This site on a phosphotransferase family protein from Nocardia poses a problem of mixed chemistry. Aromatic and aliphatic side chains, which favor being covered, lie close to charged ones, which are costly to take out of water without a partner. The binder facing them was a helical miniprotein of 68 residues. All structures and binding effects described here were computed, not measured.

Target: MTRLATELTPSPSADVPTVTEAYGPELVGWRTFASEGPPADLDGWPARYLTELAELEATWTAAAAGNTLLHTDLRPDNMLRRSDGAVLAVDWAWACRGAAWMDLVALAPSIAAAGVDPDPIIATHPVTRDVDPAAVDAFVCALAGYWAVACRKPGPPRSPRLRGHQSAFARVAIGWLACRLGWQ

Starting binder: MSQLEKLEILFREFGLSDEQIEDVKRELRKINPDDNGWTLNQVVKALEKVAEKYPEIDASDIKMAMTF

A model of the two together, with the target as the first chain:
Amino acid sequence: MTRLATELTPSPSADVPTVTEAYGPELVGWRTFASEGPPADLDGWPARYLTELAELEATWTAAAAGNTLLHTDLRPDNMLRRSDGAVLAVDWAWACRGAAWMDLVALAPSIAAAGVDPDPIIATHPVTRDVDPAAVDAFVCALAGYWAVACRKPGPPRSPRLRGHQSAFARVAIGWLACRLGWQ
Amino acid sequence: MSQLEKLEILFREFGLSDEQIEDVKRELRKINPDDNGWTLNQVVKALEKVAEKYPEIDASDIKMAMTF
């Protein structure tokens, strides 16, 4: 279980944004596809349910609202395992304020990509187990929509694997979301 | 590695030239001349300011690469 050391965060500041301010403009991918027309290569489940995905995505900012300080960049190289078994999150430069459960849910696609089912973790962890599943679904939907749009952009010149990574995360997040929602 | 060094690596990965990176650093140093301590919003605002001059800079793409 992660124990976060908030003393490693940036100094208190009025400039720490909410997740809505920080990511509201970017986490709009399904609505963008729905309003502008989907790309020709969008197919399968997300193409079938594009309208419903856009509607669910539109609720994400309300679902993710909160005043908890979030790291938003929890990846292995930002974590230190201590000898007592605690895991310490470091490098809080990109901190935001939002719902307490978001950092854990934002990690879930990485957990799924590693072949581990994230749903038992979401169901039992103290920060997520009592959260309305629709709120978790809205945020996962928004992440999936972002990756689905971003993976179709030209690759950065010196990071040509970024779009492949985003495509893989879109696929994982869509698959996980489909299982959670149970839409036929 | 310092915050600024990490940002320079990321900006070069997205194809910013030395001139463009220096412009971003100039904007950031107006906020904090000690080359650290910037928030996400401050970095994004600096990128957006420079993107006014260099439209090929996609500040949103760089922002999301720093986080999710």
């Amino acid at each position: 279980m992660t124990r976060l050391a908030t003393e490693l965060t940036p100094s208190p500041s009025a400039d720490v944004p909410t997740v809505t301010e920080a990511y509201g403009p970017e986490l709009v991918g399904w609505r963008t596809f729905a309003s502008e027309g989907p790309p020709a290569d969008l197919d399968g489940w997300p193409a079938r349910y594009l309208t419903e995905l856009a509607e669910l995505e539109a609720t994400w900012t309300a679902a993710a609202a909160g005043n908890t300080l979030l790291h938003t960049d929890l990846r292995p190289d930002n974590m230190l395992r201590r000898s007592d078994g605690a895991v310490l999150a470091v490098d809080w430069a990109w901190a935001c304020r939002g719902a307490a459960w978001m950092d854990l849910v934002a990690l879930a696609p990485s957990i799924a990509a590693a072949g581990v089912d994230p749903d038992p973790i979401i169901a039992t962890h103290p920060v997520t187990r009592d959260v309305d599943p629709a709120a978790v679904d809205a945020f996962v939907c928004a992440l999936a929509g972002y990756w689905a749009v971003a993976c179709r952009k030209p690759g950065p010149p010196r990071s040509p694997r970024l779009r492949g990574h985003q495509s893989a995360f879109a696929r994982v997040a869509i698959g996980w979301l489909a299982c959670r929602l149970g839409w036929q | 590695m310092s915050q600024l060094e990490k940002l320079e690596i990321l900006f070069r990965e997205f194809g910013l030239s030395d001139e463009q990176i220096e412009d971003v650093k100039r904007e950031l140093r107006k906020i904090n001349p000690d080359d650290n301590g910037w928030t996400l919003n401050q970095v994004v605002k600096a990128l957006e300011k420079v993107a006014e001059k260099y439209p090929e800079i996609d500040a949103s793409d760089i922002k999301m690469a720093m986080t999710f």

## Trial 1: K6R/F14Y/D61L

In the binder's first helix, K6 formed a salt bridge with target D91, and F14 rested on target P156 and L162. In its fourth helix, D61 paired with target K153 and R163. K6R/F14Y/D61L, placed in the starting design, shifted predicted binding very unfavorably. No reliable pose emerged. Leucine cannot pair with positive charges, a plausible cause, though the replacements were not separated.

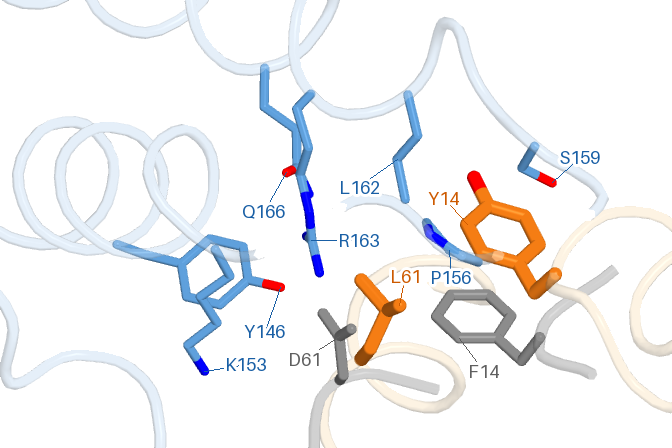
Binder replacements D61L and F14Y near target K153, P156, L162 and R163, with old side chains gray, new ones orange and target residues blue. Dashes in these pictures mark polar contacts in a single prediction; some don't hold up in repeat predictions, and the text doesn't count them.

## Trial 2: D61N

Binder D61, the partner of target K153 and R163, was now replaced alone. Versus the starting design, the D61N variant was predicted to be a much weaker binder. N61 only grazed R163, and binder D58 and F14 lost their contacts with target K153 and L162, respectively. Asparagine is nearly the shape of aspartate but neutral, so the missing charge was the likely cause.

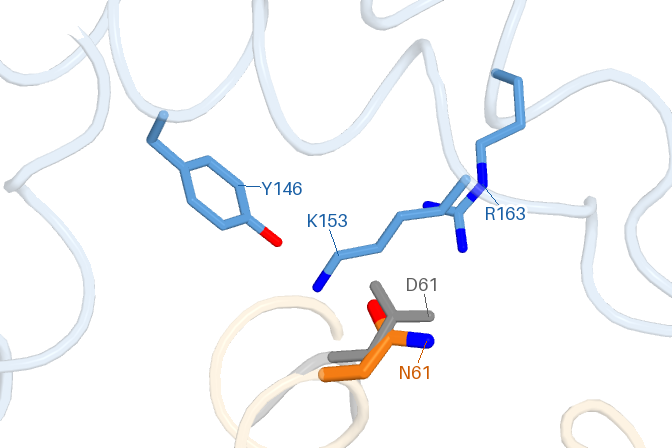
Binder D61N with target Y146, K153 and R163.

## Trial 3: K6L

Binder K6 still formed its salt bridge with target D91. Here K6L raised predicted binding, giving a new best design so far. L6 merely brushed target A89 and V90, but the pose shifted: binder L7, L40 and V43 settled on target W92, while L7 and L40 left W94. The salt bridge was evidently dispensable, and the gain may have come from the repacking.

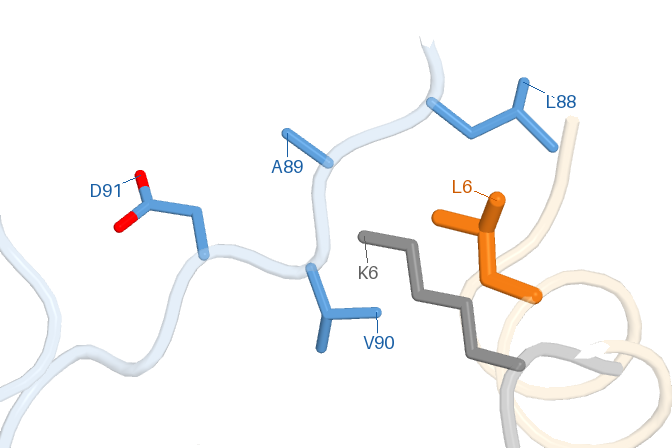
Binder K6L with target L88, A89, V90 and D91.

## Trial 4: E13D/F14H

In the binder's first helix, E13 hydrogen-bonded to target R158 and S159, and F14 lay against target P156 and L162. Added to the best design so far, E13D/F14H shifted computed binding favorably and was carried forward. D13 made a backbone hydrogen bond to S159, and H14 kept the L162 contact. The binder moved again, bringing its Q3, L6 and L7 onto target W94. Covering that tryptophan may have helped, but neither replacement can be credited alone.

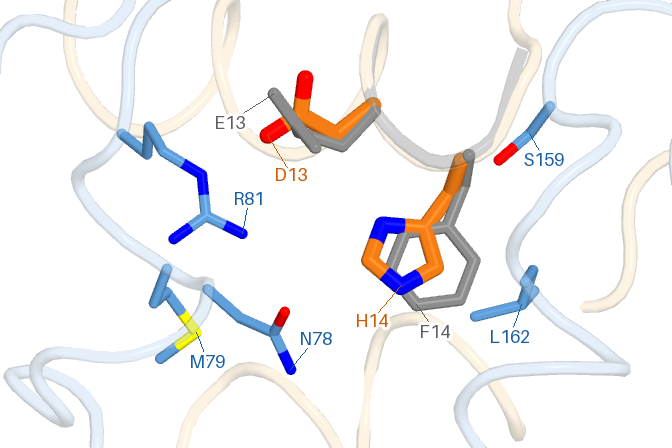
Binder E13D/F14H with target S159 and L162, the old binder laid onto the new pose.

## Trial 5: D61F

Besides its salt bridges to target K153 and R163, binder D61 now hydrogen-bonded to target Y146 and Q166 and touched L162. Versus the best design so far, the D61F variant was expected to bind far more weakly. F61 lay against L162, R163 and Q166, and the binder's first helix slid off target W94. As with asparagine, removing the carboxylate seemed costly, and aromatic packing did not compensate.

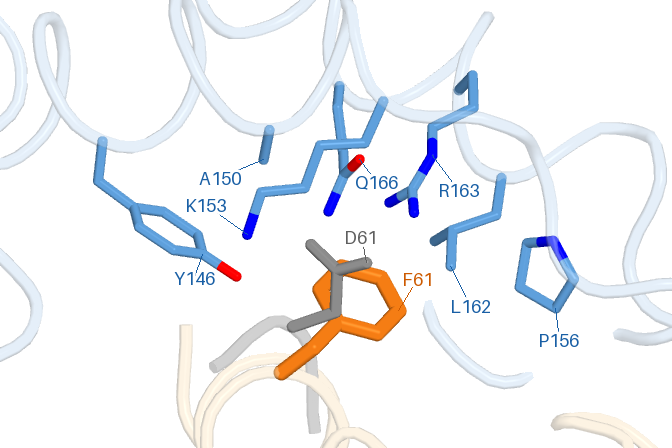
Binder D61F with target Y146, K153, L162, R163 and Q166.

## Trial 6: L6K/A65M

Binder L6 sat on target V90 and W94, while A65, in the fourth helix, scarcely reached target D73. Here L6K/A65M sharply lowered predicted binding. The restored lysine only skimmed target D91. M65 gained a backbone hydrogen bond to target R75 and packed against L162 and H165, while binder H14 lost L162. Lysine probably suited the nonpolar patch poorly, though the larger M65 may also have crowded its neighbors.

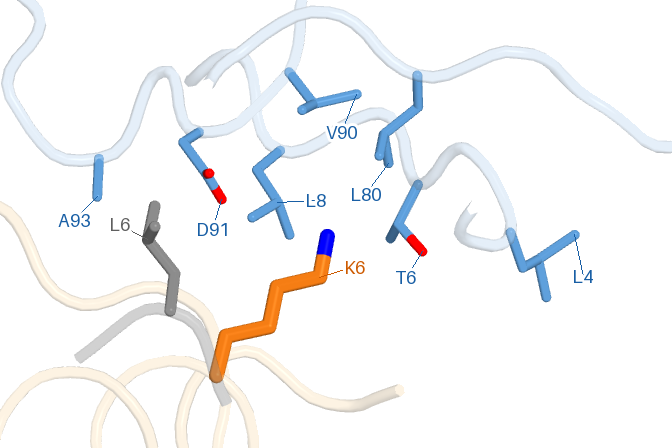
Binder L6K with target V90, D91 and A93.

## Trial 7: F68L

F68, the binder's last residue, nestled among target V19, Y23, A106, F139 and L143. Placing F68L in the best design so far caused a large unfavorable shift in modelled binding. Of those partners, L68 kept only Y23. Leucine is also hydrophobic, so this pocket probably needed the size and flat shape of the ring as well.

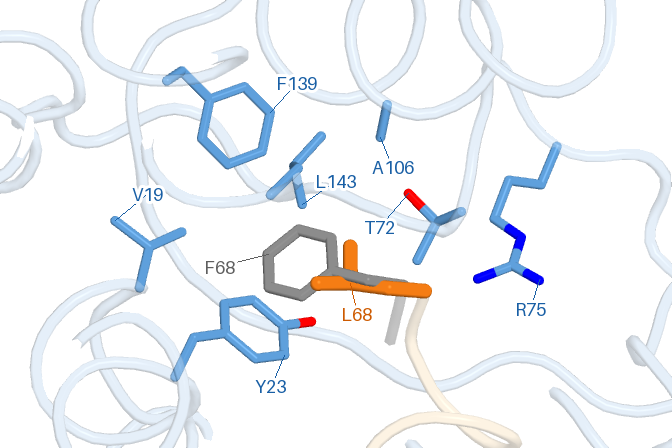
Binder F68L with target V19, Y23, A106, F139 and L143.

## Trial 8: L6F/L10D/F68I

Binder L6 touched target V90 and W94, L10 had no lasting target contact, and F68 filled its pocket by target F139. Against the best design so far, L6F/L10D/F68I was predicted to be much the weaker binder. In a shifted pose, F6 met target A86 and V87, D10 found no partner, and I68 lay on target Y146. Vacating the pocket echoed F68L, although the other replacements could have contributed.

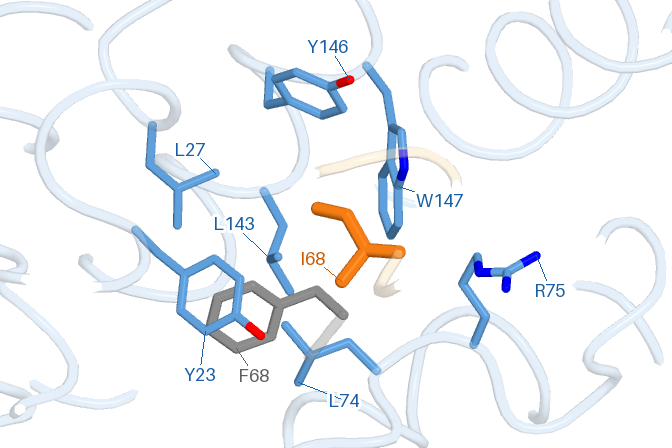
Binder F68I with target Y23, L143, Y146 and W147.

## Trial 9: H14W/N41S

Binder H14 leaned on target L162, and N41, in the third helix, lightly touched target D15 and P17. Here H14W/N41S lowered expected binding. W14 moved to target P156, S41 made no persistent contact, and binder Q3 and L6 came off target W94. The bulkier ring may have displaced the first helix, but its effect was not isolated.

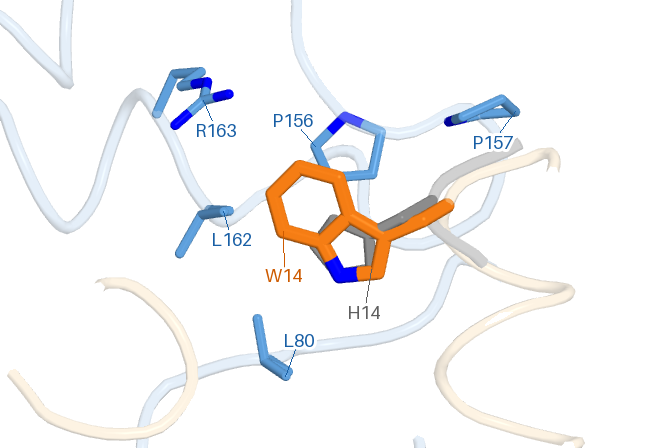
Binder H14W with target P156, P157 and L162, the old binder laid onto the new pose.

## Trial 10: Q3I/K63Y/F68M

Binder Q3 lay on target A93 and W94, and F68 occupied its pocket. Binder K63, in the fourth helix, formed a salt bridge with target E26 and hydrogen bonds with A22 and Y23. In the best design so far, Q3I/K63Y/F68M shifted predicted binding strongly for the worse. The complex had no dependable pose. Losing either the charge pair or the pocket's ring could explain this.

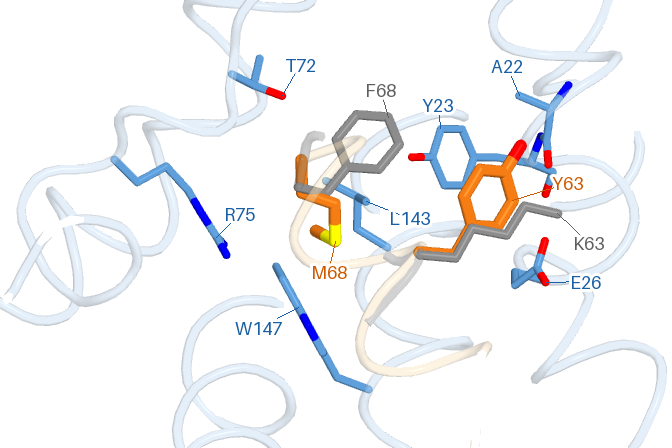
Binder F68M and K63Y with target A22, Y23, E26 and L143, the variant laid onto the earlier design's pose.

## Trial 11: Q3V/L40R/M64W

Binder Q3 touched target A93 and W94, and L40, in the third helix, spanned target Y23 and W94. Binder M64, in the fourth, contacted target Y23, E26, L27 and Y146. Versus the best design so far, Q3V/L40R/M64W was computed to bind far more weakly. Its placement was too uncertain to read contacts. Arginine may have brought charge into a nonpolar spot, or tryptophan may have been too large.

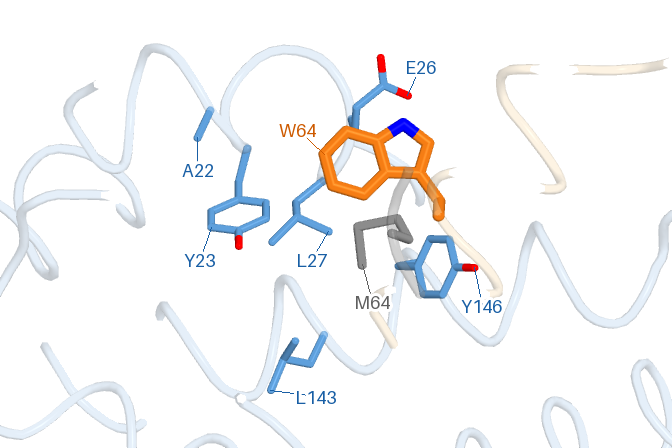
Binder M64W with target Y23, E26, L27 and Y146.

## Trial 12: L6M/D13N/G15L

Binder L6 packed against target V90 and W94, while D13 and the loop residue G15 made backbone hydrogen bonds to target S159 and R158, respectively. Here L6M/D13N/G15L greatly lowered predicted binding. The pose changed, M6 moved to target D91 and W92, and N13 and L15 kept only glancing contacts. Glycine allows backbone angles that leucine disfavors, so the binder's loop may have been strained, though that was not tested alone.

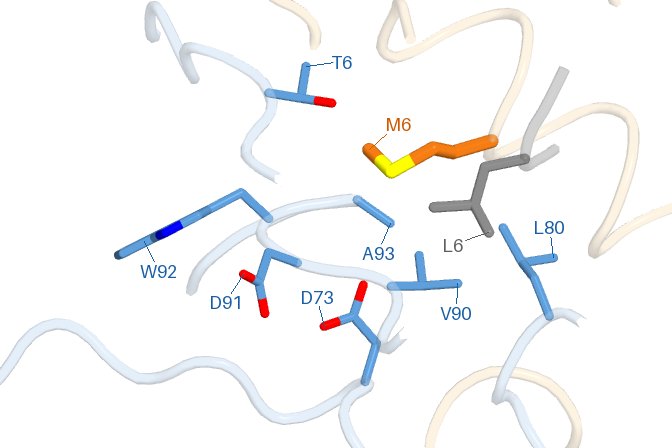
Binder L6M with target V90, D91 and W92.

## Trial 13: F11Y/V43I/M64F

Binder F11, in the first helix, and V43, in the third, had no stable target contacts, while M64 touched target Y23, E26, L27 and Y146. F11Y/V43I/M64F shifted modelled binding favorably, and the variant became the best design so far. Y11 still had no partner, I43 reached target W94, and F64 sat among target L27, L143, Y146 and W147. Fuller nonpolar packing at either place could account for the gain.

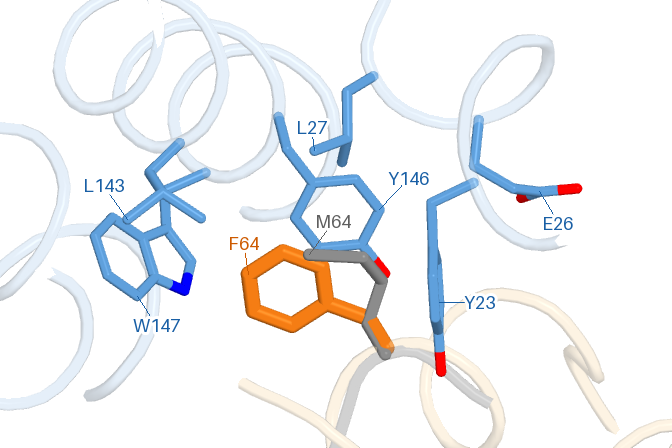
Binder M64F with target L27, L143, Y146 and W147.

## Trial 14: Q3R/M66H/F68R

Binder Q3 and M66, the latter in the fourth helix, both lay on target W94 and hydrogen-bonded to A93 and W94, respectively. Binder F68 touched target Y23, M102, F139, L143 and R75. Versus the best design so far, Q3R/M66H/F68R was predicted to be a far weaker binder. No trustworthy pose was found. Arginine seems ill suited to a hydrophobic pocket, but the changes beside W94 may have shared the blame.

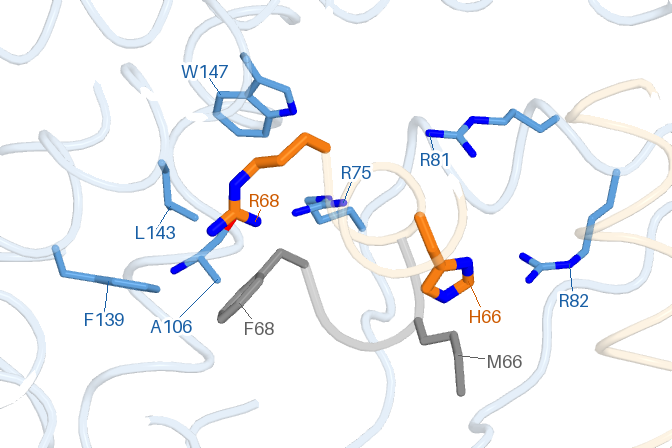
Binder F68R and M66H with target R75, F139 and L143, the variant laid onto the earlier design's pose.

## Trial 15: F64M

Binder F64 was packed among target L27, L143, Y146 and W147. Here F64M lowered computed binding. Methionine returned to target Y23, E26 and Y146 without reaching L143 or W147, and binder Q3 and L7 left target W94 as the pose shifted. Because Y11 and I43 stayed, this showed that phenylalanine itself contributed, probably by filling the hollow more completely.

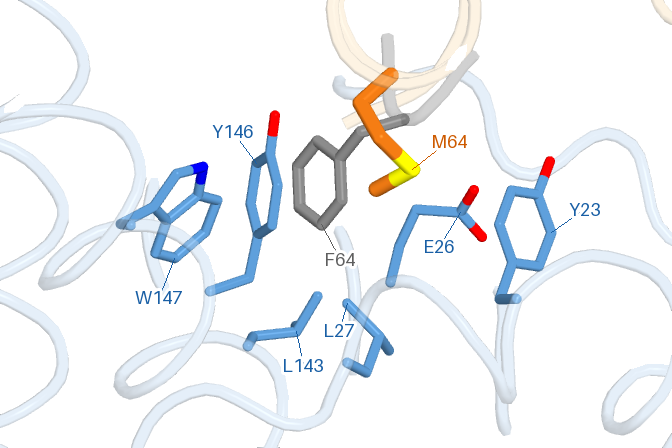
Binder F64M with target Y23, E26, L143, Y146 and W147.

## What the target wants

The best design overall came from trial 13 and carried K6L/F11Y/E13D/F14H/V43I/M64F. It was predicted to bind far better than the start, with a confidently modelled interface.

Final binder: MSQLELLEILYRDHGLSDEQIEDVKRELRKINPDDNGWTLNQIVKALEKVAEKYPEIDASDIKFAMTF

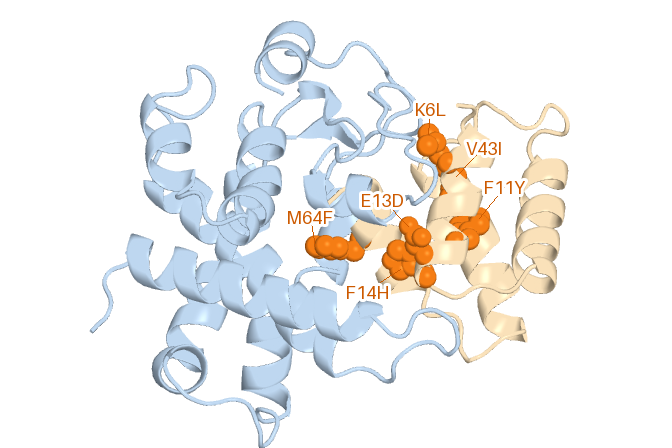
The whole final complex, with the target pale blue, the binder pale orange and side chains that differ from the start as orange spheres.

The predictions favor an interface carried by the binder's fourth helix and tail. Position 61 needs a negative charge facing target K153 and R163, and positions 64 and 68 prefer phenylalanine in the hydrophobic hollows around target L143. Single replacements support all three. Binder D58 and K63 add charge pairs with target K153 and E26, though neither was tested alone.

Around target W94, the models favor nonpolar cover from binder L6, L7, L40, I43 and M66, with only leucine at position 6 established separately. Binder D13 and H14, near target S159 and L162, were favored as a pair.

The predictions argue against neutralizing position 61, swapping the rings at 64 or 68 for aliphatic side chains, and restoring lysine at 6. Arginine at 40 or 68, tryptophan at 14 or 64, and leucine at 15 also warrant caution, although each appeared only alongside other replacements.